The target was a GCN5-related N-acetyltransferase from Alphaproteobacteria: MPHEYRFVPVSRDDYPMLRRWLAQPHMAGWWGLPEAEIALIDGDLGAGSCDMRIVWADRPFGFVQDYPVRTYGAPHYGHLPDEARALDMFLGDPAYLGAGHGAGFLKARAAALFAQGTPALAVDPDPENHRAVATFARAGFRPLGMKACEDGAPVLVMDMWPEGLDPGRTADEKDLI

The starting design was a 64-residue minibinder: SEILKRQLKRFIRRIIRKVAFSEKKLEEIGPDDEELAEQYQEQLEIYLELLEEAIEEVREDEEQ

Folding the sequences together gives this model.
Amino acid sequence: MPHEYRFVPVSRDDYPMLRRWLAQPHMAGWWGLPEAEIALIDGDLGAGSCDMRIVWADRPFGFVQDYPVRTYGAPHYGHLPDEARALDMFLGDPAYLGAGHGAGFLKARAAALFAQGTPALAVDPDPENHRAVATFARAGFRPLGMKACEDGAPVLVMDMWPEGLDPGRTADEKDLI
Amino acid sequence: SEILKRQLKRFIRRIIRKVAFSEKKLEEIGPDDEELAEQYQEQLEIYLELLEEAIEEVREDEEQ
């Protein structure tokens, strides 16, 4: 099992592979249809507000992106510092499921983002996506609770802080739904 | 199917975020930088078309 992960910026050459990953059964119900997701990724690639990367071990197996928590006006991130970053991710290659790779690469990516000066990280998985929630928890994201997102739908807000730098975590619990 | 409906609704939420972002960028740019404004206008049109298609898919699924 590899002990190091590489994070390679997404390019258009990755789209056939990303399309195949998005069509995998484990993605059903959590991410959109493959062609629609590729169109969003293509638009985001041009916008430059989202840092999208292919995750490599011995071969490419996953996708991770991060962006400032204020980018989309998310009300559920309101108590985080303005320079905190949100993450989204998926494991694409099914051979990498169930072996700790998700938590492993998230730890590595979080360490890199903290080293660059990011004050906190956050994720907002669907609370019914138990695999994603468990993966984020194993990576070190701690739940703040259920909050309403932009359209009122519930998400589970989870955050991660550099060691010793969690000044306001408990204040957000009062806004839980 | 319930799986398809869930998938489409989550996708719709994410598109709505992108639409809101693009609209805010267009307001911030204003008329002074036509090239950048055109870029964001083109992206907004892509997102709105995807949103319309996703909504239509939900409607068709509910009719079955």

The site combined acidic and hydrophobic surfaces. On the target, a loop bearing W30 and W31 led into a helix that presented A36, E37, L40 and D44. Nearby lay the aromatic Y67 and Y72 and the acidic D124, E150 and D151. The binder met this surface mainly with its arginine-rich first helix, with some support from its second. Every structure and binding outcome described here was computed, and none was measured. Each candidate was made by changing the running best, which at first was the starting design.

R14→M, set against the starting design, gave a large predicted advantage to the variant. In the binder's first helix, R14 had rested against target W31 and formed a salt bridge with target E37. Methionine lay against target L40 instead, and the pose shifted. Binder R10 took over W31 and E37, while binder Q7 moved to target L33. A flexible nonpolar side chain probably suited the leucine surface and left the glutamate free for R10. This candidate became the running best.

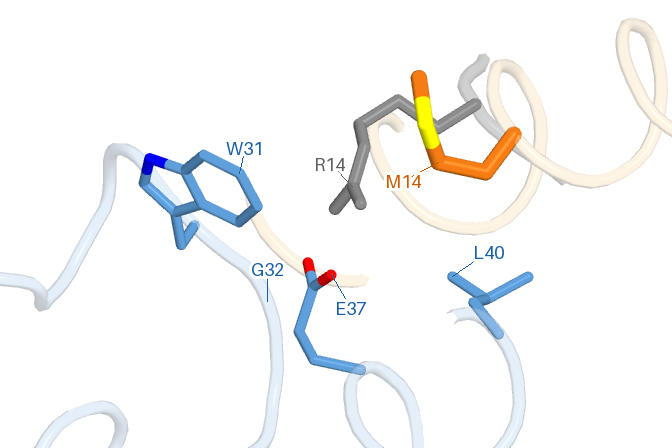
R14→M beside target W31, G32, E37 and L40, with the old side chain in gray, the new in orange and target residues in blue. Here and below, any dashes link polar atoms that lie close in one sampled model; some don't hold up in repeat predictions, and the text doesn't count them.

Predicted binding by the R10→K variant trailed far behind that of the running best. Arginine had lain against target W31 and paired with target E37, but with lysine the binder could not be placed reliably. Since the charge was preserved, the position seemed to need arginine's reach or its flat, hydrogen-bonding guanidinium group.

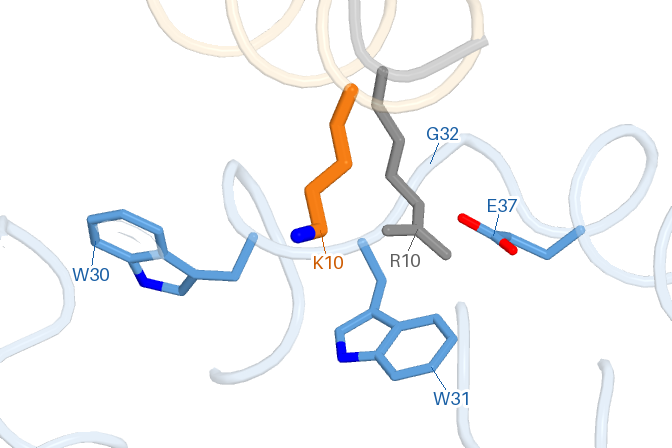
R10→K beside target W30, W31, G32 and E37.

R10→Q + R17→I was a large loss for computed binding, and no dependable model of the complex emerged. Glutamine lacked the charge to pair with target E37. Isoleucine could not supply the hydrogen bond that binder R17 had made to target Y67 while lying along Y72 and E150. Either change could have done the damage.

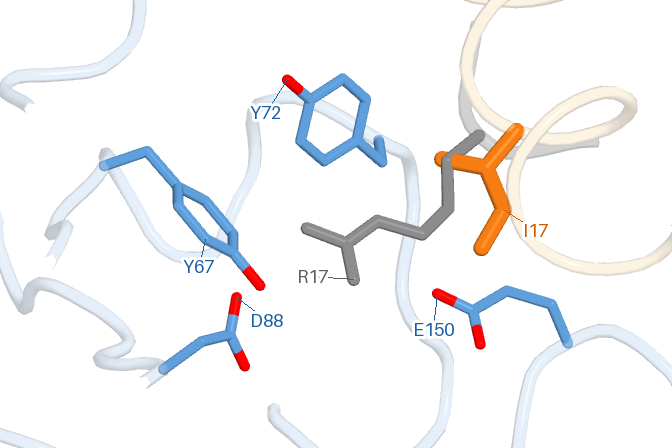
R17→I among target Y67, Y72, D88 and E150.

Grafting M14→K onto the running best loosened its modelled grip on the target. Lysine kept the contact with target L40 but also paired with target E37, and binder R10 lost both that glutamate and target W31. This partly restored the starting arrangement, suggesting that a positive charge at position 14 competed with R10 for the same partner. Methionine was retained.

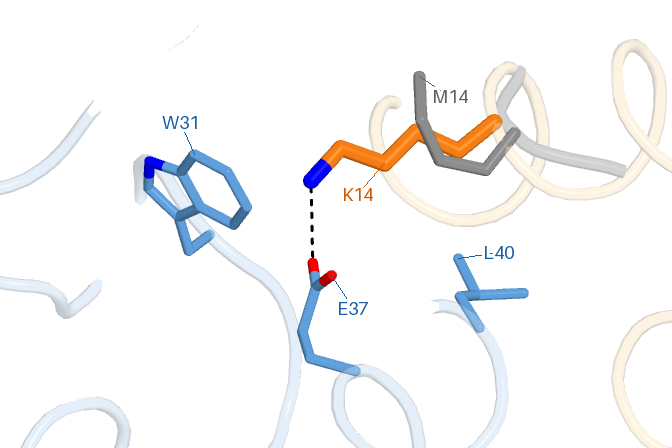
M14→K near target W31, E37 and L40.

After R10→I, the predicted affinity was far lower. Isoleucine settled against target W30 and W31 but could form no salt bridge with E37. Binder R13 also exchanged its pairing with target D124 and E150 for D151. Hydrophobic contact with the tryptophans apparently could not replace arginine's combination of packing and charge.

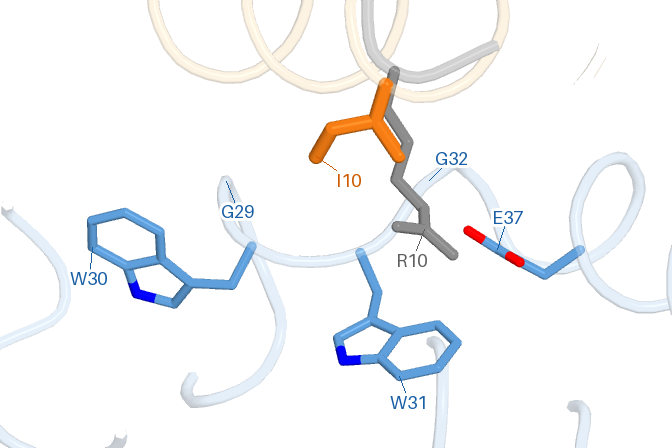
R10→I with target G29, W30, W31, G32 and E37.

F21→I against the running best left the predicted advantage with the running best. Near the end of the binder's first helix, the phenyl ring had spanned target A47, S49, T71 and Y72. Isoleucine reached only T71 and Y72, and binder R13 again switched to target D151. A smaller, branched side chain probably covered this broad patch less well.

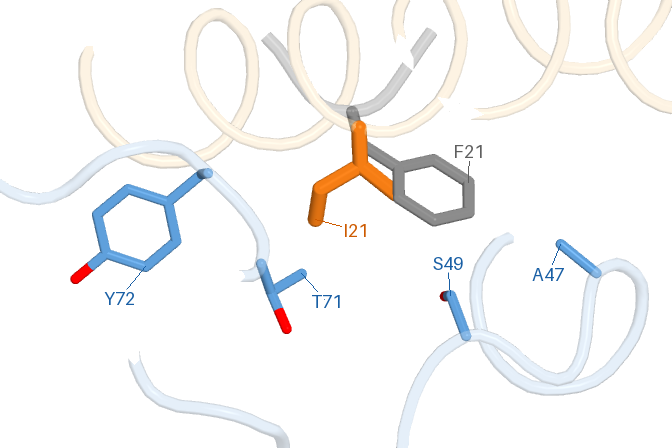
F21→I facing target A47, S49, T71 and Y72.

Computed binding by the A20→E + F21→Y variant fell short of the running best. Glutamate lost alanine's contact with target Y72, and tyrosine kept most of phenylalanine's neighbours but missed target A47. Binder R13 and I16 also lost contacts in the acidic cluster. An added negative charge near an acidic site may have been unfavorable, as may the ring's hydroxyl, but their effects were not separated.

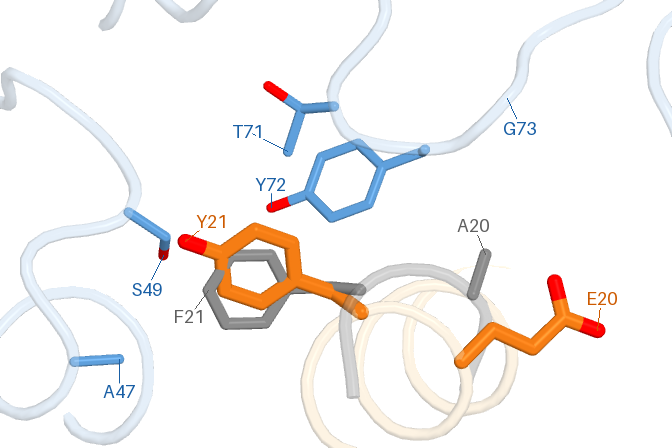
A20→E + F21→Y with target A47, S49, T71, Y72 and G73.

K9→Y + A20→K was a loss for predicted binding. Binder position 9 only grazed target D151 with either side chain. At position 20, alanine's close fit against target Y72 gave way to glancing contact with Y72, G73 and E150. The looser fit may have mattered, though these small differences did not clearly explain the result.

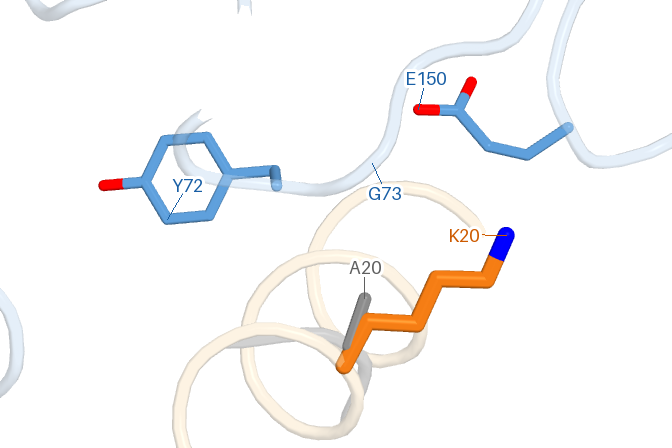
A20→K near target Y72, G73 and E150.

Introducing R13→L + F21→G greatly weakened the expected grip, and the binder's position became uncertain. Binder R13 had formed salt bridges with target D124 and E150 and lain against C149 and D151. Leucine removed that charge, while glycine removed the ring beside target Y72 and may also have destabilized the helix. Neither change could be blamed alone.

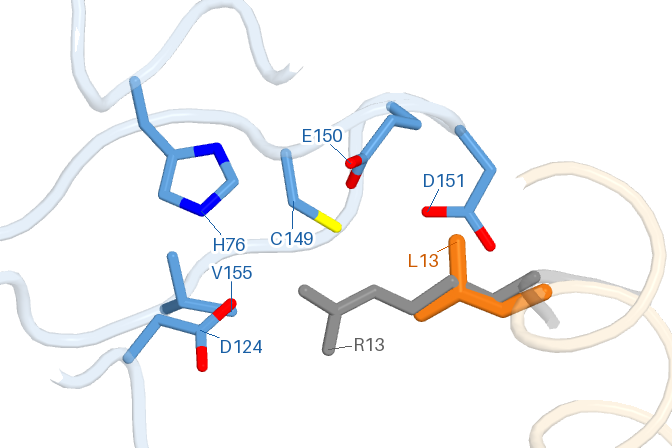
R13→L among target H76, D124, C149, E150, D151 and V155.

After L4→Y + K18→Q, the computed affinity was higher. Binder position 4 had no lasting contact with the target before or after. K18 had touched target L40, hydrogen-bonded to its backbone and formed a salt bridge with target D44, whereas glutamine simply hydrogen-bonded to D44. Binder I3 also regained target A28. A neutral amide thus seemed an adequate partner for the aspartate, although the contacts did not reveal the source of the gain. Both changes were carried forward.

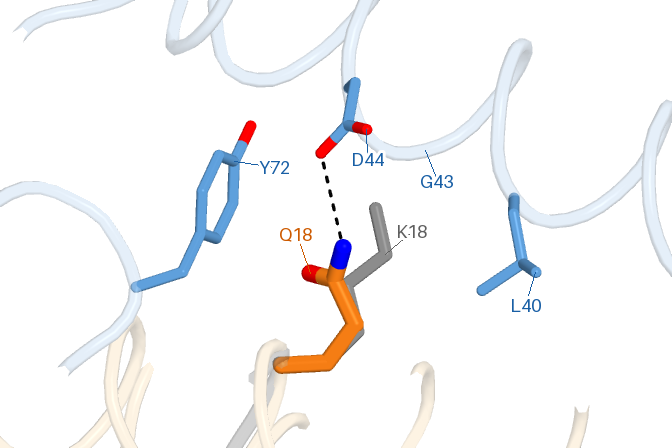
K18→Q beside target L40, G43, D44 and Y72.

F11→Y + Q43→R, weighed against the running best, gave the predicted advantage to the variant. Tyrosine lay on target A36 as phenylalanine had. In the binder's second helix, Q43 no longer had a steady partner, but arginine hydrogen-bonded to the backbone of target G43. Its length and its positive charge near an acidic surface offered a plausible explanation, though tyrosine may have contributed too. The pair entered the running best.

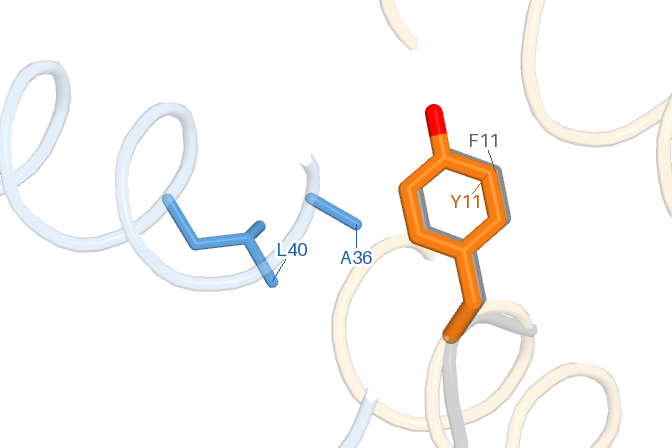
F11→Y next to target A36 and L40.

Modelled binding by the A20→V + I55→R variant resembled that of the running best. Alanine by now only brushed target Y72 and G73, and valine made firmer contact with Y72. Position 55, in the binder's second helix, stayed clear of the target. The extra packing brought no evident benefit, and neither change was kept.

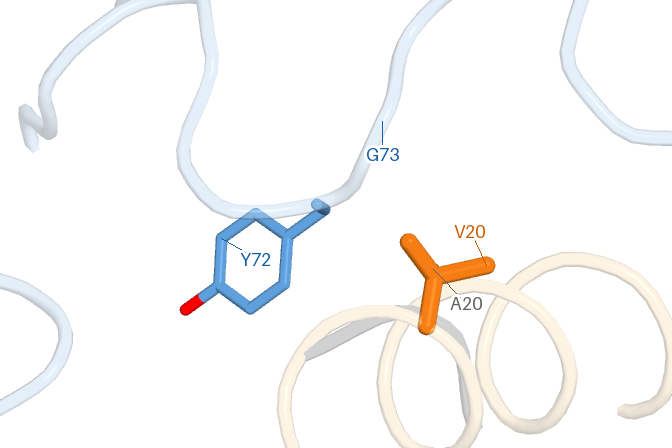
A20→V beside target Y72 and G73.

Q39→F + D61→E was predicted to be binding-neutral. Both positions lay in the binder's second helix and had no persistent target contact in either form, which probably explained their tolerance. Binder Y11 picked up a contact with target L40, but the running best stood.

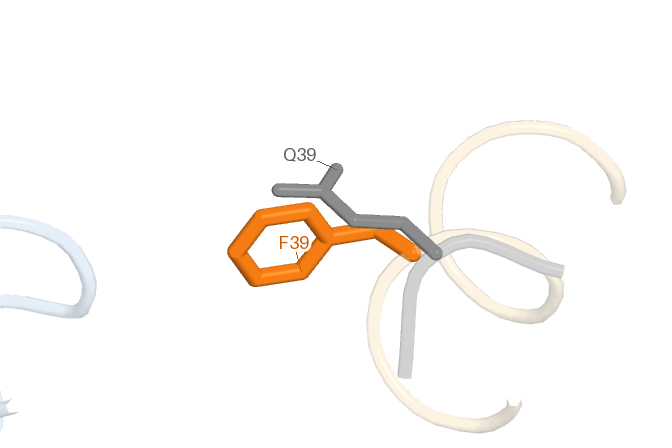
Q39→F, with no target residue close enough to be drawn.

Grafting Y11→W + R13→Q onto the running best loosened its predicted hold. Tryptophan covered target L40 as well as A36. Glutamine gave up the salt bridges with target D124 and E150 and only skimmed C149 and D151. Binder R17 took over those salt bridges but lost its hydrogen bond to target Y67. The missing charge at position 13 was the likelier cause, though it was not tested alone.

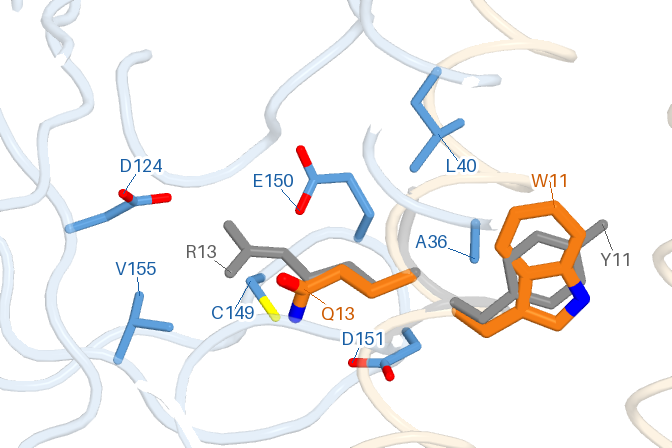
Y11→W + R13→Q with target A36, L40, D124, C149, E150, D151 and V155.

After Y11→E + R13→I, the expected affinity was far lower. Glutamate still touched target A36, and isoleucine lay against target C149 and D151 without arginine's salt bridges. Binder R17 again left target Y67 to pair with D124 and E150, and binder R10 lost its packing against target E37. Removing a positive charge while adding a negative one probably made the helix a poor match for this acidic site.

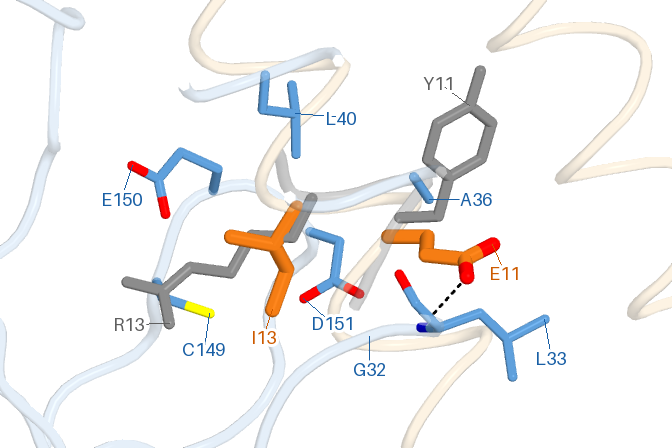
Y11→E + R13→I with target G32, L33, A36, L40, C149, E150 and D151.

K9→G + K24→R against the running best was a tie in computed binding. Binder position 9 remained at the fringe of target D151. K24 had scarcely reached target R70 and T71, whereas arginine lay against R70 and hydrogen-bonded to its backbone. That peripheral bond may have been worth little, or glycine's cost to the helix may have offset it. Neither change was adopted.

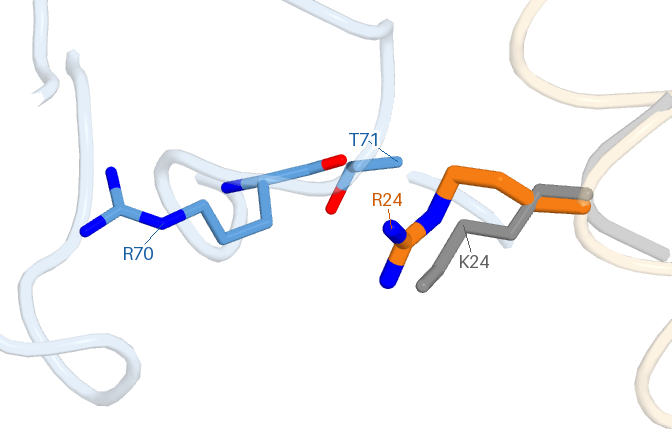
K24→R near target R70 and T71.

Predicted binding by the R6→S + R17→P variant lagged far behind the running best, with no trustworthy bound arrangement. Binder R6 had rested on target G29 and W30, and R17 had engaged target Y67, Y72 and E150. Beyond the loss of these long, charged side chains, proline lacked a backbone NH and may have distorted the main binding helix.

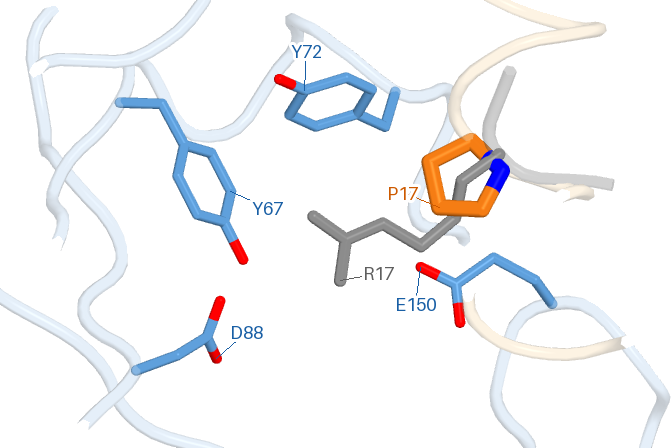
R17→P, laid onto the earlier design's pose, with target Y67, Y72, D88 and E150.

R6→F + A20→R was a loss for modelled binding. Phenylalanine preserved the contacts with target G29 and W30. The new arginine lay along target Y72 and G73 and hydrogen-bonded to the G73 backbone, while binder R17 gained salt bridges with target D124 and E150. These added contacts did not account for the decline, and the candidate was set aside.

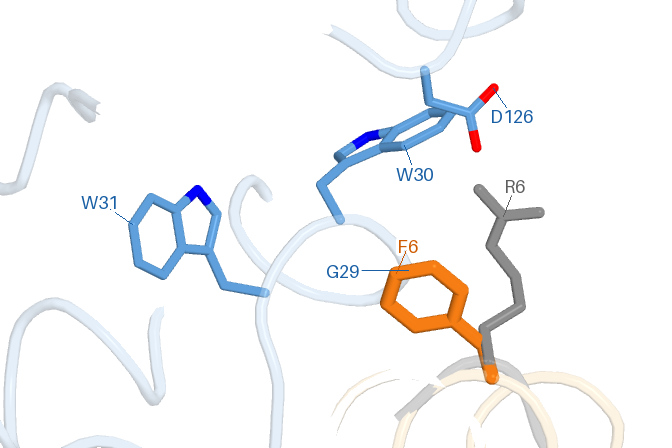
R6→F beside target G29, W30, W31 and D126.

The best design overall carried L4→Y + F11→Y + R14→M + K18→Q + Q43→R. It had a confidently modelled interface and was predicted to bind far better than the starting design.

Its sequence was: SEIYKRQLKRYIRMIIRQVAFSEKKLEEIGPDDEELAEQYQERLEIYLELLEEAIEEVREDEEQ

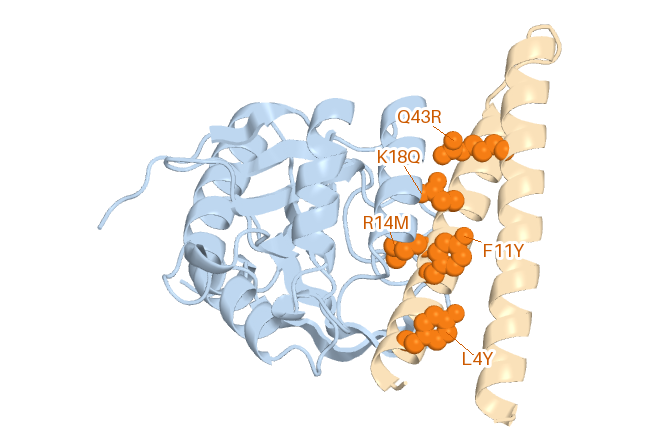
The whole final complex, with the target in pale blue, the binder in pale orange and the side chains that differ from the start as orange spheres.

For this target, the predictions favored an unbroken helix with well-placed arginines. Binder position 10 needed arginine against target W31 and E37, and position 14 did best with methionine on target L40, the only change shown to help by itself. Phenylalanine was preferred at binder position 21, across the patch around target Y72. Binder R13, facing target D124 and E150, and R17, facing target Y67 and Y72, also appeared important, though each was replaced only alongside another change. Paired changes likewise supported binder Y11 on target A36, Q18 at target D44 and R43 at the backbone of target G43.

The predictions disfavored lysine or isoleucine at binder position 10, a competing positive charge at 14 and a smaller side chain at 21. With less certainty, they argued against neutral residues at 13, proline at 17, glutamate at 11 and charged residues at 20, where a small nonpolar side chain sufficed.